Side-chain swaps in a minibinder against a bacterial DNA methyltransferase

The target was a bacterial site-specific DNA-methyltransferase (adenine-specific).

Target sequence: MARPFFPWVGSKEKLLPCIRRIMPEKLSQYVEPFGGSGAVLLSMKPRPGRLDIYNDSNAELVNLFCCVKERSNALLRELQFFPLHSREEFEWYKNFLEHRAVFLENIEAELAVLEDRDCFTEEQAAILAPILRERARLYDVHRAAAYFKRVWGSFSGTANSFGIKPLKLKDALERLAEAAKRLEDAVIENKDAVKLILDRDRPDGLIYCDPPYYDAEQYYDAAFSAEDHARLHGALKECKGYIIVSYNNCEEIRRLYSGFYQLSFTRQNPMAQQAGAVYEELLMTNYDPRPFAGQATLFDSPLEFGGMRLSHIPEKPLKII

Starting binder sequence: GKEKERRIRKAKKNHRKEFAEVEEKVERMKKEGAEPEDVKYYYDSKSSRATRKFAREMHLAKQ

Folding the sequences together gives this model.
């Protein structure tokens, strides 16, 4: 089980038990159109017969994930100048790097080997060259290292950092290596979320959507307007596969998603400066979640389970189990 | 020398085998009716990864 390897505003790591509790079984595909930290996908063990797809509209974030997946050794080498706060961290980082194979992976080296006629025909080289160049946009190790340092440093560099306490470098690099292994067979895309949903929707697939919160777009990397929220809902209500959506619990979202099952719960607000501050969350599904939730304790009931309350049941489910 | 040439030949043989496996899988995917987008992603991902691995192995072999 892999974990997020960098701090991320809106990470759903603490919601994993709730999401997992209502997740359907025997999926042929799992899709995250709003990937973010990848917390849910990273937590799911890979399985033969299930295709896992990570997507985000943030190209720098996608480039980081692509490099973790396919260029992790080069990325780790570029991180050798990461700010260190103790002798123990410095010595651990040096020892860690000495045990990793080092070859400077870059597009020029890849293009150069295409000239080898023992291994590549002219036709093969002509096909591969544009593929390698196109993927370099999303496999740029230097940009990935810079982005990782910025995200990590922005949370660790101030006493008043927004949101989440930064990971220590040692923990972050170990999580990065774990994520690299977990992502080996995952698909990583950089598409508009709604376009991806329409392209990937399948009756035996699951799409988990964690869009920016309604009326909180200023706290996210990408703008997501009221029209974008409506557009997302329009796509999700037409899906033939399983849908799980997480949102802030507000009247506008409850009304917009009145055709979905709605599970309400509270979560500690990570933006609050005082312990105990909470805000209400929603998990919404186009299917009845109760058969998957089961009864884990004597206190579970059809309407309250896993710390969630089934606060809205649509007249007719959009997807029949 | 002879040793360098042997390492280079081994790297090329390993690459040809790996690349043939990628192409075989692509043909199976097409025959089994996989969506063109999924076939393209598989080929783009695996062929580029094989090429990077080959570039690394050739670099090491030539040292």
């Amino acid at each position: 089980m892999a974990r997020p390897f960098f701090p991320w505003v809106g990470s759903k790591e603490k919601l994993l038990p709730c999401i997992r509790r209502i997740m359907p079984e025997k999926l042929s595909q799992y899709v995250e159109p709003f990937g973010g930290s990848g917390a849910v996908l990273l937590s799911m063990k890979p399985r033969p017969g299930r295709l896992d797809i990570y997507n985000d509209s943030n190209a720098e974030l996608v480039n980081l994930f692509c490099c973790v997946k396919e260029r992790s050794n080069a990325l780790l080498r570029e991180l050798q100048f990461f700010p260190l706060h103790s002798r123990e961290e410095f010595e651990w980082y040096k020892n860690f790097l000495e045990h990793r194979a080092v070859f400077l992976e870059n597009i020029e080296a890849e293009l150069a080997v295409l000239e080898d006629r023992d291994c590549f025909t002219e036709e093969q080289a002509a096909i591969l060259a544009p593929i390698l160049r196109e993927r370099a946009r999303l496999y740029d190790v230097h940009r990935a290292a810079a982005y990782f340092k910025r995200v990590w440093g922005s949370f660790s560099g101030t006493a008043n950092s927004f949101g989440i306490k930064p990971l220590k470098l040692k923990d972050a690099l170990e999580r990065l290596a774990e994520a690299a292994k977990r992502l080996e067979d995952a698909v990583i895309e950089n598409k508009d979320a709604v376009k991806l949903i329409l392209d990937r929707d399948r009756p035996d697939g699951l799409i988990y959507c964690d869009p920016p919160y309604y009326d909180a777009e200023q706290y996210y990397d990408a703008a997501f307007s009221a029209e974008d929220h409506a557009r997302l809902h329009g796509a999700l209500k037409e899906c033939k596969g399983y849908i799980i959506v997480s949102y802030n619990n507000c009247e506008e979202i409850r009304r917009l998603y009145s055709g979905f099952y709605q599970l309400s719960f509270t979560r500690q607000n990570p933006m609050a400066q005082q312990a105990g501050a909470v805000y209400e969350e929603l998990l919404m599904t186009n299917y009845d979640p109760r058969p998957f939730a089961g009864q884990a304790t004597l206190f579970d009931s059809p309407l309250e389970f896993g710390g969630m309350r089934l606060s809205h049941i649509p007249e007719k489910p959009l997807k029949i189990i | 020398g002879k040793e360098k040439e042997r390492r280079i030949r081994k790297a090329k043989k390993n690459h040809r085998k790996e690349f043939a496996e990628v192409e075989e899988k692509v043909e199976r995917m097409k025959k089994e009716g996989a969506e063109p987008e999924d076939v393209k992603y598989y080929y783009d991902s695996k062929s580029s990864r094989a090429t990077r691995k080959f570039a690394r192995e050739m670099h090491l072999a030539k040292q």

All structures and changes in binding were predicted by computation, and none was measured in the laboratory.

In the first step, T51I/R56Q was predicted to make the binder more potent than the starting design. Both positions lay on its second helix. T51 had rested against target F120 and L132, and isoleucine also reached E110 and L128, while position 56 stayed against target F103. Better filling of a largely hydrophobic patch was the likely benefit, although neither swap was tested alone. This design became the template for further swaps.

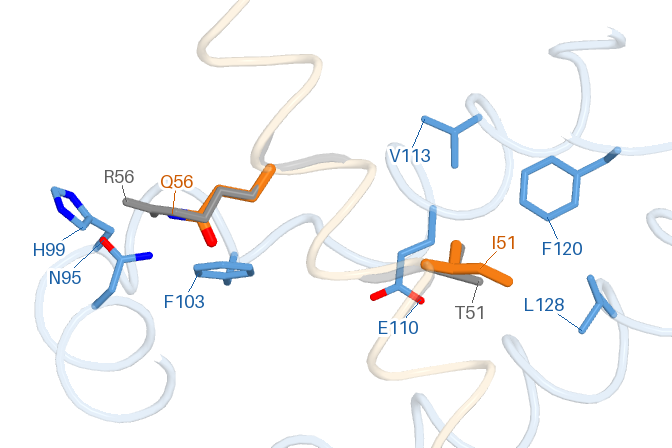
T51I/R56Q, with old side chains in gray, new ones in orange and target residues, including F103, E110, F120 and L128, in blue. In every panel, a dashed line is a polar contact in that particular model; only those that persist from model to model count as bonds in the text.

Due to I51K/F54M, the modelled interaction was severely undermined. Binder I51 had occupied the hydrophobic patch, with F54 beside it against target V113, C119 and F120. The variant could not be placed reliably, and the template was kept. Burying a charge, losing an aromatic ring or both may have been responsible.

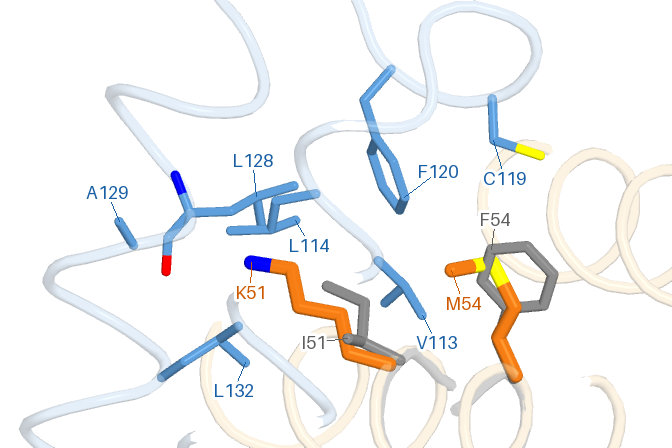
I51K/F54M superimposed on the template's pose, near target V113, C119, F120 and L132.

As a result of D38E/I51S, much predicted affinity was lost. On the second helix, D38 had touched target F81, whereas glutamate found no stable partner. Serine at 51 retained only target F120, suggesting that a small polar residue left the patch underfilled, though the two effects could not be separated.

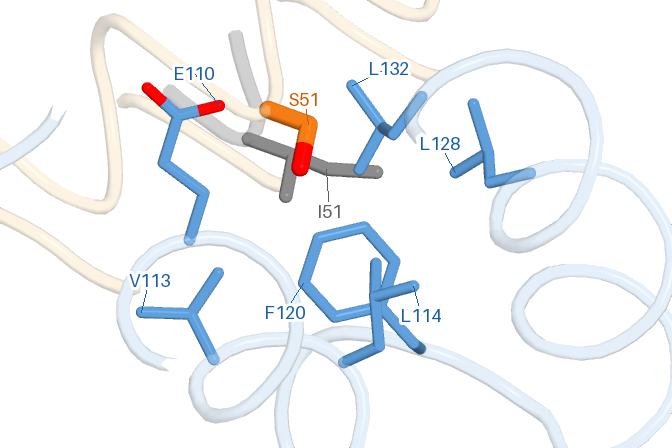
I51S among target E110, F120, L128 and L132.

Y42M, on the second helix, was predicted to render the binder more potent than the template. Tyrosine had lain against target F81 and F82, while methionine settled against D185. Binder Y41 also gained contact with target K69, and binder S45 a hydrogen bond to target E70. The flexible side chain may have let this stretch of helix seat better. The swap joined T51I/R56Q in the template.

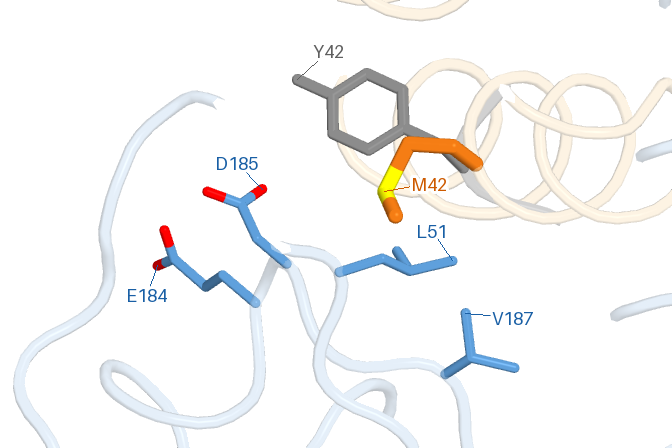
Y42M beside target L51, E184, D185 and V187.

With D38A/L60A, the computed interaction was greatly weakened. In the new template, binder D38 lay against target L51 and formed a salt bridge with R200. Alanine gave up the bridge and only grazed L51. Position 60, near the binder's C terminus, made no lasting target contact in either form, so the lost charge pair seemed the likelier cause.

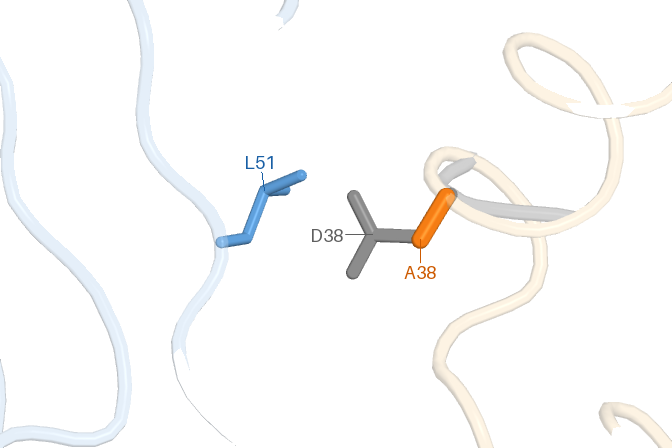
D38A next to target L51.

F54M alone cost much of the expected affinity. The phenylalanine's contacts with target V113, C119 and F120 gave way to a complex with no dependable arrangement. Since methionine is also hydrophobic, the site appeared to need the shape or rigidity of the ring. This swap could have sufficed to explain the loss in the second step.

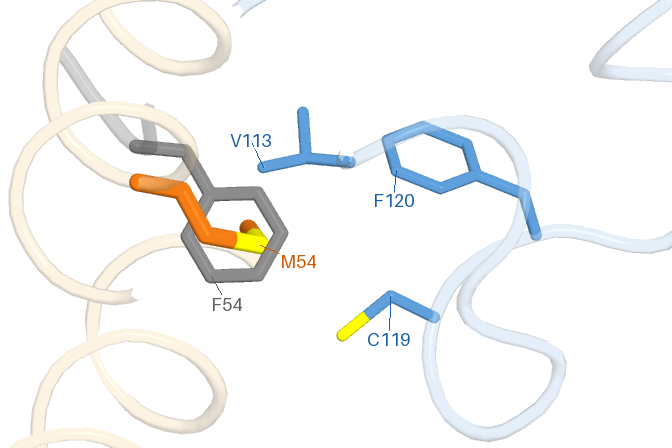
F54M superimposed on the template's pose, with target V113, C119 and F120.

R16Y/K46H was predicted to leave the binder far less potent. R16, on the first helix, had only brushed target D118 and C119, and tyrosine held no steady contact. On the second helix, K46 had formed a salt bridge with target D185, whereas histidine hydrogen-bonded to the backbone of target F81 and touched P83. The binder shifted, and its D38 exchanged target R200 for R77. The lysine may therefore have helped hold the helix in register.

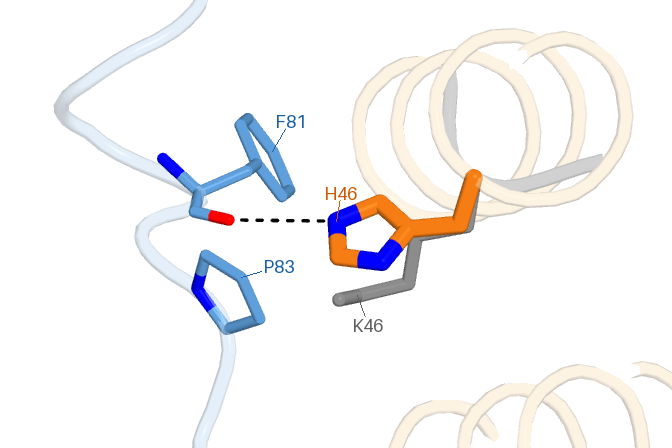
K46H with target F81 and P83.

Due to M42V, the modelled interaction was undermined. Methionine had reached target D185, but valine made no persistent contact. Its shorter, branched side chain probably could not span the gap, and valine is also less favorable in a helix. The template retained M42.

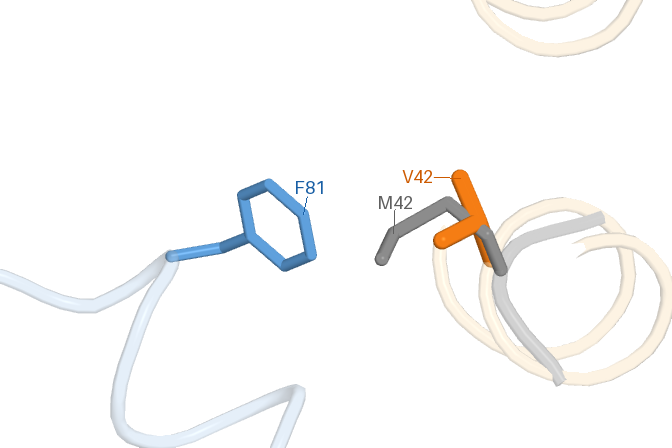
M42V shown with target F81.

As a result of K12M, predicted affinity fell sharply. From the first helix, K12 had formed salt bridges with D116 and D118 in a target loop and leaned on C119. Methionine preserved only the C119 contact. Because the two side chains are similar in size, the result pointed to a need for positive charge opposite this acidic loop.

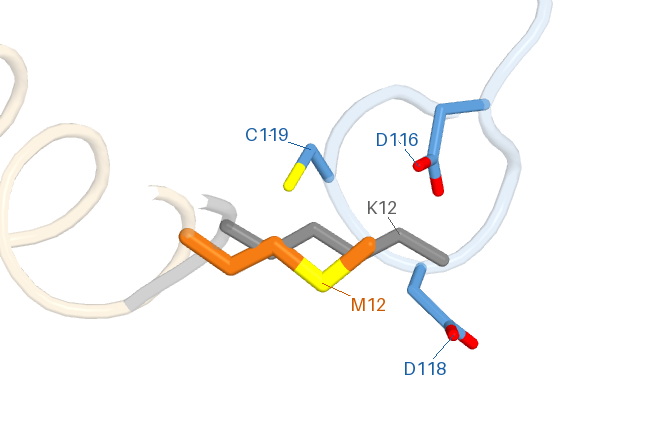
K12M facing target D116, D118 and C119.

D38E/K46S was expected to make the binder much less potent than the template. Glutamate kept the contacts with target L51 and R200 and added a salt bridge to R202, while serine at 46 lost the bridge to target D185. New hydrogen bonds from binder S48 and R49 did not compensate. Loss of the lysine was a plausible cause, but D38E had also appeared in an earlier unfavorable pair and could not be cleared.

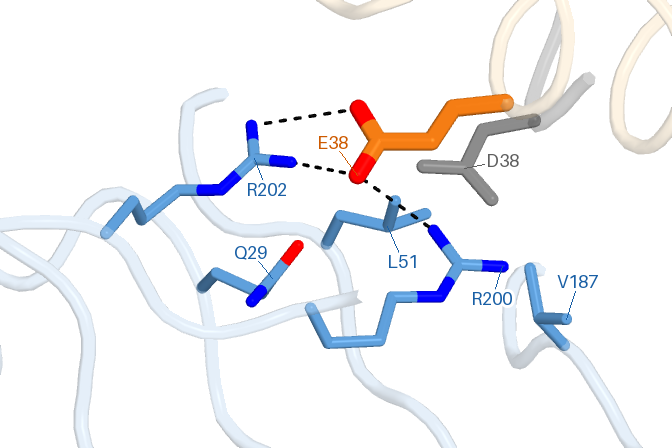
D38E near target L51, R200 and R202.

With D44W/A55K, the computed interaction was badly undermined. On the second helix, D44 had touched target I131, and A55 had nestled against target A109, E110 and V113. No trustworthy placement emerged for the variant. Both swaps added bulk, and lysine may not have fitted where alanine closely approached the target helix, although the tryptophan could also have interfered.

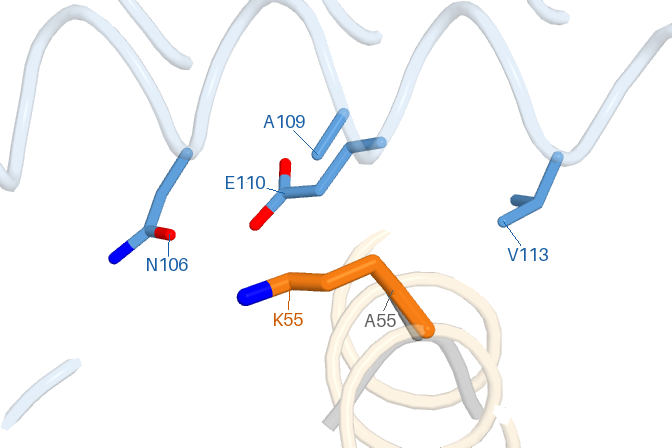
A55K with target N106, A109, E110 and V113.

Following K25Y/S48I, a large share of predicted affinity was lost. Both positions had made only glancing contact before. Tyrosine on the first helix now rested on target D185, and isoleucine on the second met target I131, L132 and R135. However, binder F19 lost target L128, and binder Y43 lost both L128 and I131. The added bulk may have displaced packing that was worth more than the new contacts.

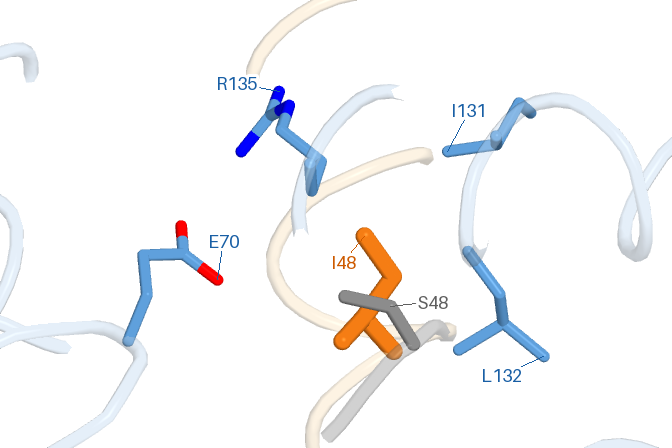
S48I among target E70, I131, L132 and R135.

E23R/I51Q was predicted to render the binder far less potent. E23, on the first helix, had scarcely reached target Q124, whereas I51 was surrounded by target E110, L114, F120, L128 and L132. The variant's position was too uncertain to assign contacts. A polar amide in that patch was the more obvious liability, in line with the lysine and serine variants, but the charge reversal at 23 may have contributed.

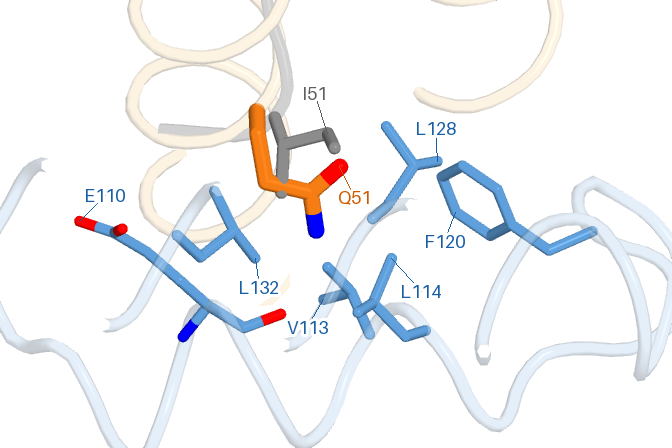
I51Q superimposed on the template's pose, among target L114, F120, L128 and L132.

Due to R16H, the modelled interaction was strongly undermined. Where arginine had skimmed the target loop, histidine hydrogen-bonded to the D118 backbone and pressed against C119. Meanwhile binder K12 lost its packing against target D116, and binder Y41 lost its contact with target K69 and its hydrogen bond to the I188 backbone. The local gains did not explain the outcome, which may have reflected these losses elsewhere.

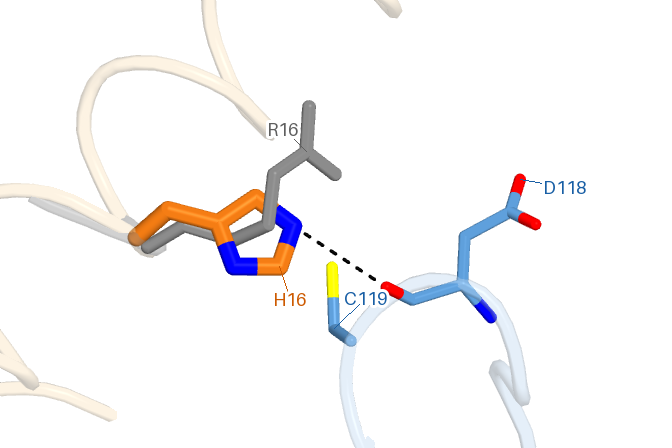
R16H beside target D118 and C119.

As a result of M42Y/Q56E, predicted affinity was lost. The restored tyrosine lacked methionine's contact with target D185, and binder Y41 parted from target K69. Glutamate at 56 remained against target F103, which binder A55 and H59 now also touched. Undoing the favorable Y42M swap could account for the decline, leaving the effect of Q56E unresolved.

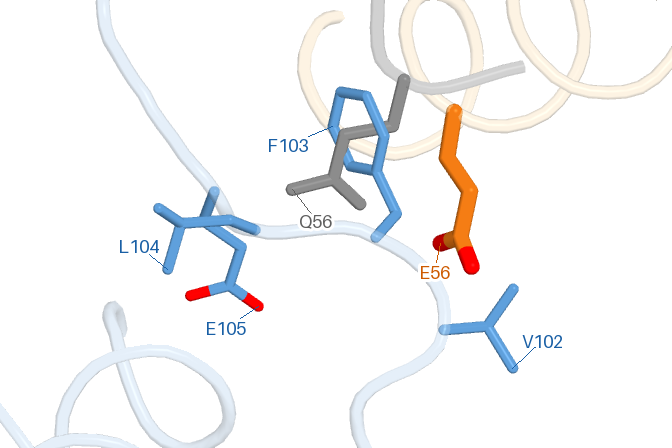
Q56E near target V102, F103, L104 and E105.

The best design overall was the template from the fourth step, Y42M/T51I/R56Q. It was predicted to bind far better than the starting design, and its interface was modelled with confidence.

Final binder sequence: GKEKERRIRKAKKNHRKEFAEVEEKVERMKKEGAEPEDVKYMYDSKSSRAIRKFAQEMHLAKQ

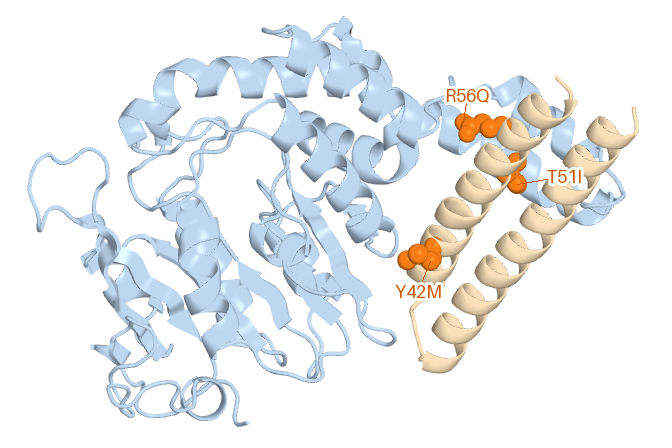
The final complex, with the target in pale blue, the binder in pale orange and the side chains changed by Y42M/T51I/R56Q as orange spheres.

The predictions favored a binder whose second helix presented a hydrophobic face to target V113, L114, F120, L128 and L132. Isoleucine at binder position 51 and phenylalanine at 54 supplied its core, with a small alanine alongside at 55. Methionine was preferred to tyrosine or valine at 42, next to Y41 and its hydrogen bond to the target backbone. Complementary charges flanked this core, pairing binder K12 with target D116 and D118, binder D38 with target R200, and binder K46 with target D185. Single swaps supported K12, R16, M42 and F54, whereas the evidence for D38, K46, I51 and A55 came from paired swaps.

The predictions disfavored polar or charged residues at binder position 51, loss of the ring at 54, histidine at 16 and removal of the flanking charges. They also disfavored the pairs that added bulk at 44 and 55 or at 25 and 48. Extra contacts brought no predicted benefit when they came at the expense of the established hydrophobic packing or flanking salt bridges.